# Side-chain replacements in a minibinder against an Enterococcus cupin protein

The target is a cupin type-1 domain-containing protein from Enterococcus, possibly a single domain of it: MTTNDSIFAKKEDGTNVNYYIFPEFEIHLNSVPGNTTQGWHTHQNIEEILVITAGQIRVETIVDDKKSHKDCQKGDVIRMNNSLHRILNLQNTEATFAVFRFVPQGMDNREIIKNDKKEYSDSEVATILNRE

The starting binder has 70 residues: MMKRIIFYNKDGEIVASYTENNEWLLRKGAEAVYKGFEYQEELSKMNFREQFELMKKIYENDGYRVVLEE

In silico complex, binder last:
């Protein structure tokens, strides 16, 4: 799936979003202008994971009535964990990040994920295609 | 002057618009994007006036008010 298969939207604050919507999860590709503060929000039923792809993003959270923040760079992965949070780009240049949203199953799937890959040799693929 | 399809929620607030360039402009939430996604293939084959007629039908069935701004 490419950007041609997404829905593009602009938010009022100038944020551009490409939405990739699947039955089981969503991926949103965000481009946030410099000097932009997004609104506060929380989620009840979904998990939200951010992956910073360019620039710097500040994540502010409020826990037990206290505000804190983390500054996140390219390559950082942030789990929102249903926190009350907002996203800021305090730099003068555009920042980008991917957002993954899904409803957790409430179970530990690490063994399934670790072991689910089946590899095929070139000869096995040739047999599938009936090259002979 | 670009034509726009304007989406009002049940409270009479503008929540989004959709332009002749096939661009969503969001004012309040992103719910309108999800409805448009369900019909994206059909909409991609239509001109703007056809898009308005389809969007008006499907979105007003879901409780929106849909207006063409020219």
């Amino acid at each position: 799936m490419t950007t041609n298969d997404s829905i593009f939207a602009k938010k009022e604050d100038g944020t551009n979003v490409n939405y990739y919507i699947f039955p089981e999860f969503e991926i949103h590709l965000n481009s946030v202008p410099g000097n932009t503060t997004q609104g506060w929000h929380t989620h009840q039923n979904i998990e939200e994971i951010l992956v910073i792809t360019a620039g710097q993003i500040r994540v502010e959270t409020i826990v037990d009535d206290k505000k804190s923040h983390k500054d996140c760079q390219k390559g950082d992965v942030i789990r929102m964990n249903n926190s009350l949070h907002r996203i800021l780009n305090l730099q003068n240049t555009e920042a980008t990040f991917a957002v993954f949203r899904f409803v957790p199953q409430g179970m530990d799937n690490r063994e399934i994920i670790k072991n689910d890959k089946k590899e095929y040799s070139d000869s096995e693929v040739a047999t599938i295609l009936n090259r002979e | 002057m670009m034509k726009r399809i304007i989406f009002y929620n049940k409270d009479g607030e503008i929540v989004a618009s959709y332009t002749e360039n096939n661009e969503w402009l969001l004012r309040k939430g992103a719910e309108a994007v999800y409805k448009g996604f369900e019909y994206q293939e059909e909409l991609s084959k239509m001109n703007f006036r056809e898009q308005f007629e389809l969007m008006k039908k499907i979105y007003e069935n879901d409780g929106y008010r849909v207006v063409l701004e020219e």

The site centres on target strand residues Ile7 to Lys11 and Tyr19 to Phe22, along with Glu26 and the amino-terminal segment. The binder's third strand pairs with the target backbone around Lys10, while its first helix lies across target Ile7, Tyr19 and Ile21. All structures and binding changes here are computed, and none has been checked by experiment. Each variant is built on and compared with the baseline, the best design so far.

## Trp24→Val + Leu25→Trp

In the binder's third strand, Trp24 rests on target Ala9 and shares a backbone hydrogen bond with target Lys10, which Leu25 also touches. The predicted verdict on replacing both is destabilizing for binding. The variant cannot be placed reliably on the target, and neither replacement can be blamed alone.

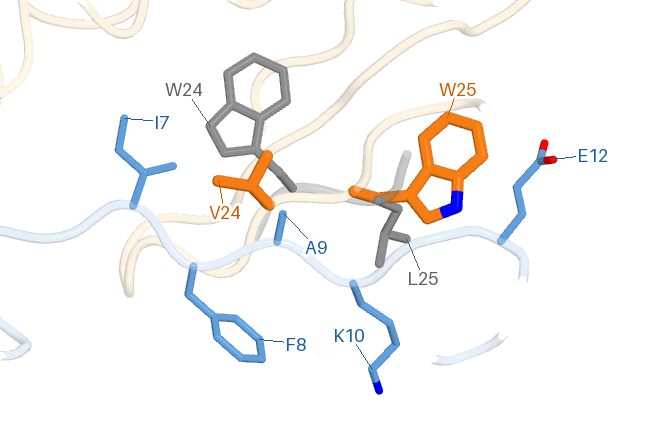
Trp24→Val + Leu25→Trp near target Ala9 and Lys10, with old side chains gray, new ones orange and target residues blue. Dashes in these pictures mark polar contacts in a single prediction; the text counts only contacts that most of the models share.

## Leu26→Gly

Further along the strand, binder Leu26 lies against target Ala9 and Lys11, its backbone bonded to Lys10 and Glu12. With glycine, the modelled grip loosens sharply. No dependable pose emerges; glycine probably costs both nonpolar contact and strand rigidity.

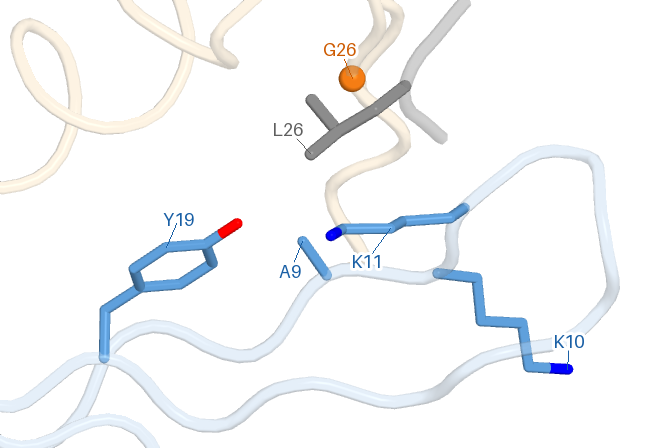
Leu26→Gly, overlaid on the baseline pose, with target Ala9, Lys11 and Tyr19.

## Tyr34→Arg

On the binder helix, Tyr34 contacts target Ile21 and hydrogen-bonds to target Glu26. Arginine is a predicted regression from the baseline. Its placement is uncertain, but a possible charge pair seems a poor substitute for the aromatic ring.

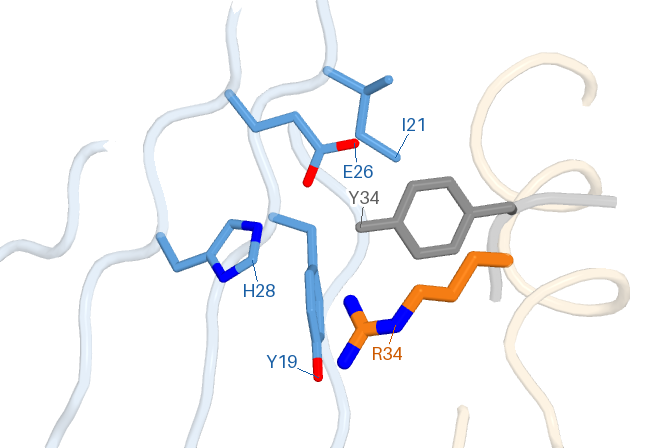
Tyr34→Arg, overlaid on the baseline pose, with target Ile21 and Glu26.

## Gln40→Arg

Gln40, later in the binder helix, touches target Ile7 and hydrogen-bonds to the backbone of target Ser6. Arginine is computed to stabilize binding, and this variant becomes the baseline. Arg40 lies against target Asp5 and forms a salt bridge with it, the likely source of the gain. Elsewhere, binder Leu26 picks up target Tyr19 and binder Arg27 meets target Glu12, while binder Glu23 leaves target Phe8.

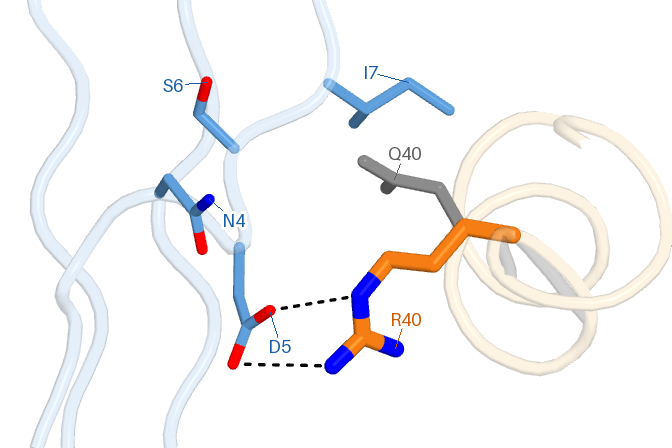
Gln40→Arg beside target Asp5, Ser6 and Ile7.

## Ser17→Ala + Tyr34→Asp

Ser17, in the binder's second strand, has no persistent target contact, whereas Tyr34 engages target Ile21 and Glu26. The predicted grip of this variant loosens greatly, and no reliable complex results. Aspartate would bring negative charge toward target Glu26, a plausible cause, although the replacements are not tested separately.

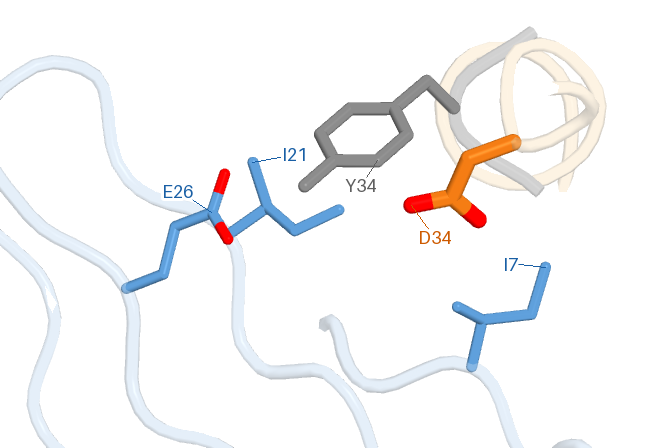
Tyr34→Asp, overlaid on the baseline pose, with target Ile7, Ile21 and Glu26.

## Tyr34→Arg + Phe37→Val

Both helix aromatics touch target Ile21, and Phe37 also reaches target Asp5 and Ile7. Replacing them gives a computed regression from the baseline. Arg34 forms a salt bridge with target Glu26 but sits near the like charge of target Arg101, while Val37 keeps only Ile7 and Ile21. Repulsion and lost aromatic surface may outweigh the new ion pair.

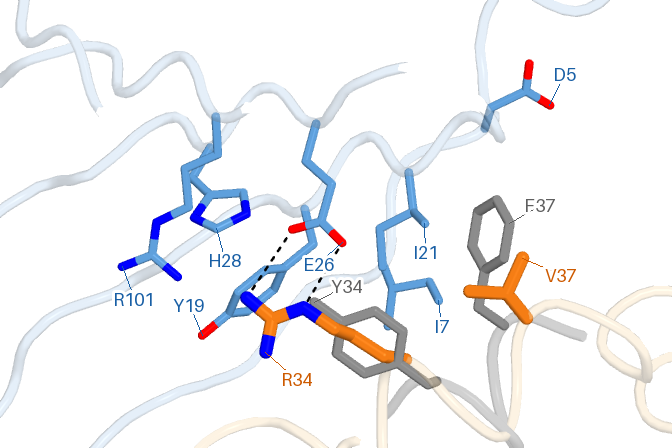
Tyr34→Arg + Phe37→Val among target Ile7, Ile21, Glu26 and Arg101.

## Arg40→Leu

Binder Arg40 holds the salt bridge to target Asp5. The predicted verdict on leucine is destabilizing. Leu40 settles against target Ile7 instead, suggesting that on this baseline a nonpolar contact is worth less than the charge pair.

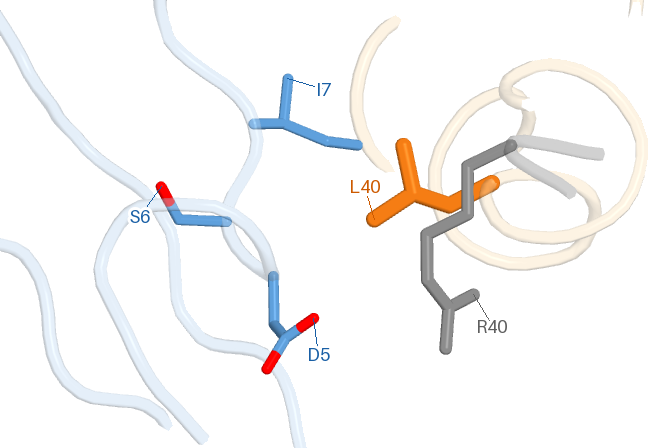
Arg40→Leu beside target Asp5, Ser6 and Ile7.

## Trp24→Tyr + Arg40→Asn

In the baseline, binder Trp24 covers target Ile7 and Ala9, and Arg40 pairs with target Asp5. With both replaced, the modelled grip loosens markedly. There is no trustworthy pose to inspect, though the smaller ring and the missing charge could each contribute.

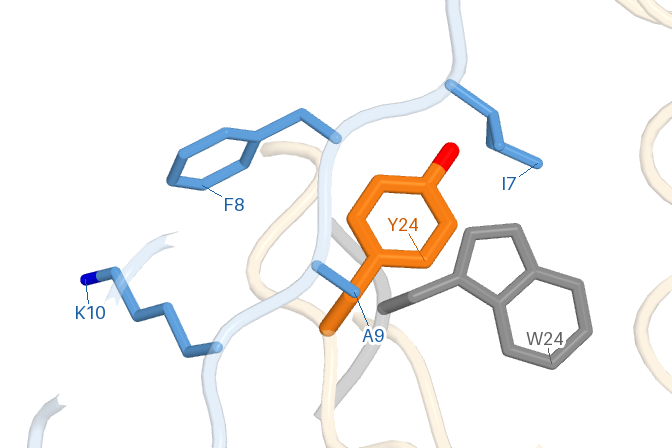
Trp24→Tyr, overlaid on the baseline pose, with target Ile7 through Lys10.

## Leu25→His + Phe37→Trp

Binder Leu25 touches target Lys10, and Phe37 lies over target Asp5, Ile7 and Ile21. The pair is a predicted improvement on the baseline, and both are carried forward. His25 simply keeps the Lys10 contact. Trp37 spreads across target Met1, Ser6, Ile7 and Tyr19 through Phe22, and hydrogen-bonds to the Ile21 backbone. An indole offers a broader face than a phenyl ring, plus an NH donor, so it is the likelier contributor, but this variant does not isolate it.

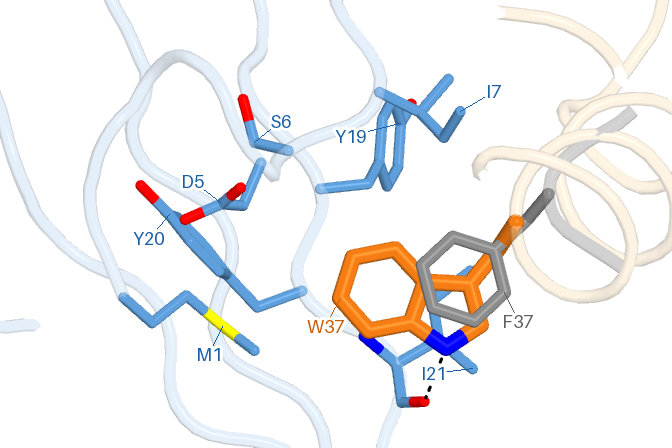
Phe37→Trp among target Met1, Ile7, Tyr19, Tyr20 and Ile21.

## Leu26→Met + Trp37→Tyr

Binder Leu26 now sits against target Ala9 and Tyr19, and Trp37 covers the patch around target Ile21. This combination is computed to be strongly destabilizing. Met26 retains leucine's partners and adds target Lys11, but Tyr37 holds only target Ile7 and a hydrogen bond to the Asp5 backbone. The contacts point to the lost indole, without clearing methionine.

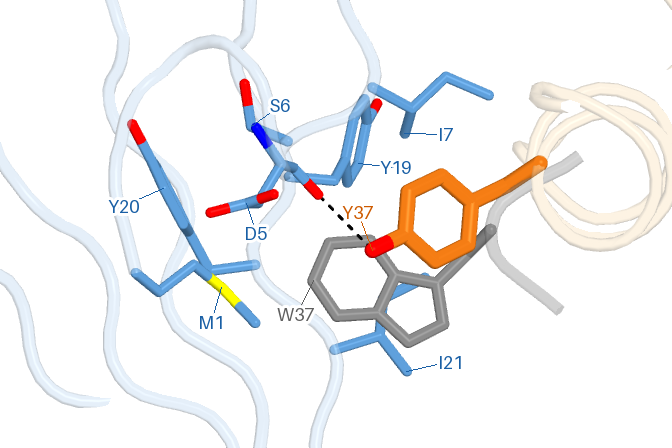
Trp37→Tyr with target Asp5, Ile7, Tyr19 and Ile21.

## Gly36→Ala

Gly36, within the binder helix, only grazes target Ile7. With alanine the predicted grip tightens, and Ala36 joins the baseline. Its methyl group rests on Ile7, probably filling a small gap. Alanine also favors helix more than glycine does, which may steady the neighbouring Trp37.

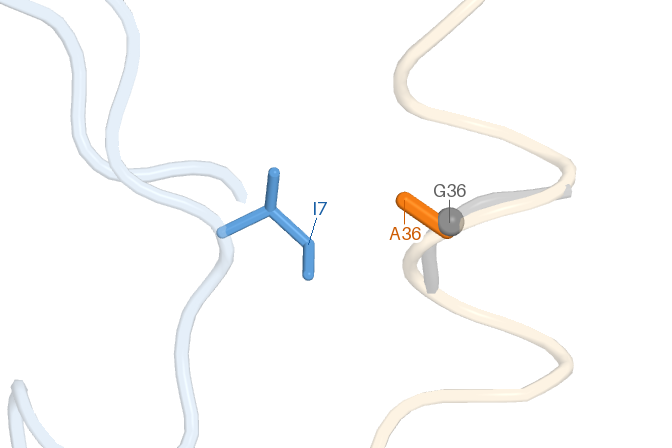
Gly36→Ala beside target Ile7.

## Val33→Asn

A helical turn earlier, binder Val33 nestles against target Ile7 and Tyr19. Asparagine is a large predicted regression from the baseline. The binder has no well-defined placement, perhaps because burying an amide against these side chains strips its water without supplying enough hydrogen bonds in return.

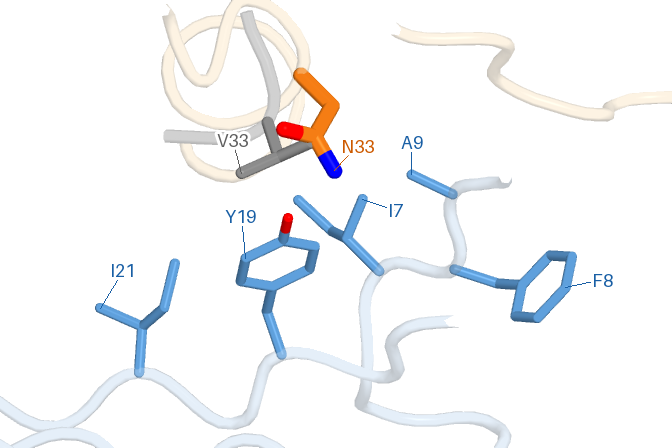
Val33→Asn near target Ile7, Ala9 and Tyr19.

## Trp37→Ile

Binder Trp37 spans target Met1, Ile7 and Tyr19 through Phe22. The computed verdict on isoleucine is strongly destabilizing. Ile37 reaches only Ile7 and Ile21, and the hydrogen bond to the target backbone is gone. Binder Arg40 regains its salt bridge with target Asp5, which had lapsed in the baseline, yet this does not compensate. As a single replacement, this is the cleanest evidence that hydrophobicity alone is insufficient at position 37.

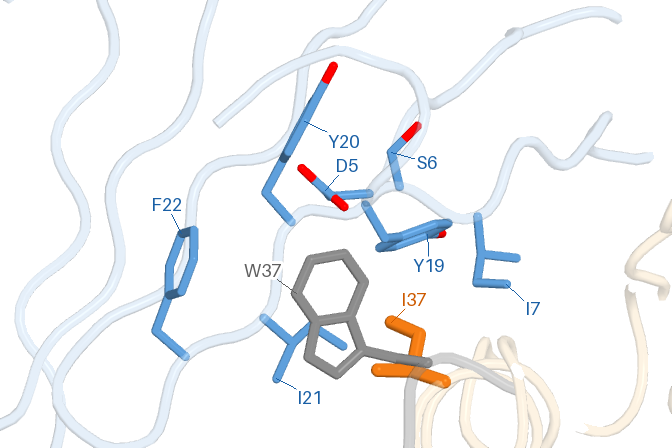
Trp37→Ile with target Ile7 and Tyr19 through Phe22.

## Val33→Ile

This replacement adds one carbon where binder Val33 meets target Ile7 and Tyr19. The modelled grip loosens. Ile33 keeps both partners, but binder Ala36 loses target Ile7, and Trp37 loses target Tyr19 and Tyr20. The extra bulk seems to prop the helix away from the surface.

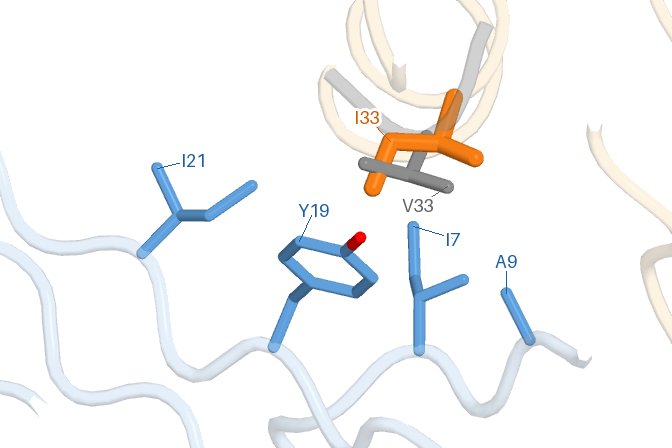
Val33→Ile near target Ile7, Tyr19 and Ile21.

## Val33→Phe + Trp37→Val

Binder Val33 and Trp37 share target Ile7 and Tyr19, and this variant reverses their order of size. It is a steep predicted regression from the baseline. Phe33 still touches both residues, but Val37 reaches only target Ile7 and Ile21, and binder Leu26 and Ala30 both lose target Tyr19. A ring at 33 apparently cannot stand in for one at 37.

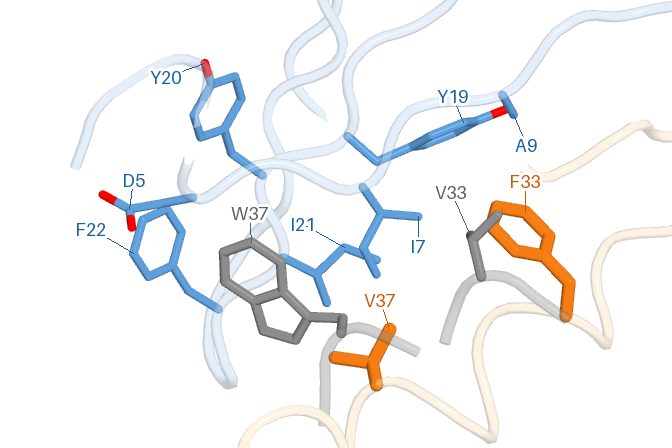
Val33→Phe + Trp37→Val among target Ile7, Tyr19, Ile21 and Phe22.

## Leu26→Lys

Back on the strand, binder Leu26 contacts target Ala9 and Tyr19. Lysine is predicted to destabilize binding severely. Lys26 maintains backbone pairing and hydrogen-bonds to Tyr19, but leaves Ala9 and lies against target Lys11. A polar bond probably cannot repay the lost nonpolar packing, especially beside another lysine.

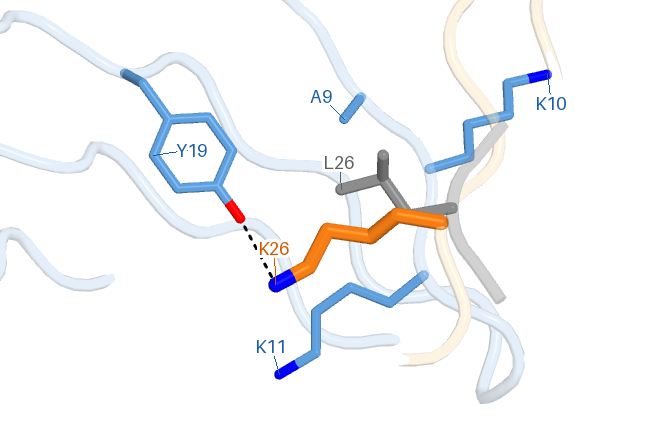
Leu26→Lys with target Ala9, Lys11 and Tyr19.

## Leu26→Asp

Here a negative charge takes the place of the leucine against target Ala9 and Tyr19. The computed grip loosens drastically. Asp26 keeps the backbone bond to target Lys10 but neither packing contact. With both charges faring badly, the position appears to need nonpolar surface.

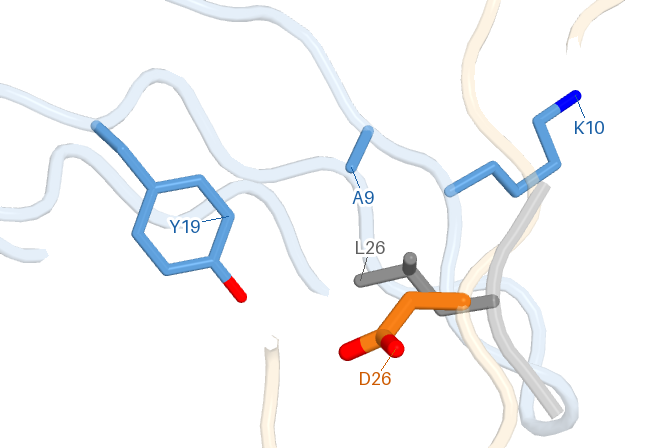
Leu26→Asp with target Ala9, Lys10 and Tyr19.

## Trp24→His + Leu26→Tyr

Binder Trp24 and Leu26 both contact target Ala9, reaching target Ile7 and Tyr19 respectively. Replacing them is a major predicted regression from the baseline. No convincing pose is found, so contacts cannot explain the result; a smaller polar ring at 24 and a bulkier one at 26 might both disturb the strand's fit.

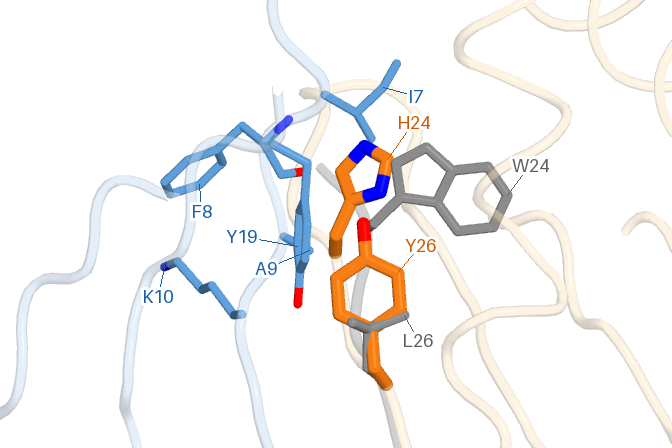
Trp24→His + Leu26→Tyr, overlaid on the baseline pose, with target Ile7, Ala9 and Tyr19.

## The final design: Leu25→His + Gly36→Ala + Phe37→Trp + Gln40→Arg

The best design overall has a confidently modelled interface and is predicted to bind far better than the start: MMKRIIFYNKDGEIVASYTENNEWHLRKGAEAVYKAWEYREELSKMNFREQFELMKKIYENDGYRVVLEE

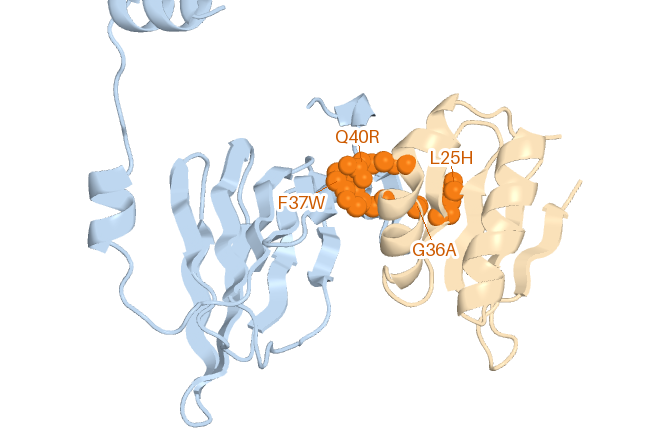
The final complex, with the target pale blue, the binder pale orange and side chains that differ from the start as orange spheres.

## What this target wants from a binder

The predictions favor a strand that pairs with the backbone of target Phe8 and Lys10, with Trp24 and Leu26 covering target Ile7, Ala9 and Tyr19. Backbone pairing alone seems insufficient, and glycine or either charge at 26 is best avoided. Alongside, binder Glu23 forms a salt bridge with target Lys10, which His25 also touches, though the histidine's own value is untested.

On the helix, they favor nonpolar side chains of closely matched size: valine at 33, alanine at 36 and especially tryptophan at 37, which combines broad contact with a hydrogen bond to the target Ile21 backbone. Larger or polar residues at 33 and smaller ones at 37 are disfavored. Position 34 prefers tyrosine to a charge, plausibly because target Glu26 and Arg101 both lie nearby. Arginine is favored at 40, at the edge near target Asp5, although its salt bridge does not persist in the final model.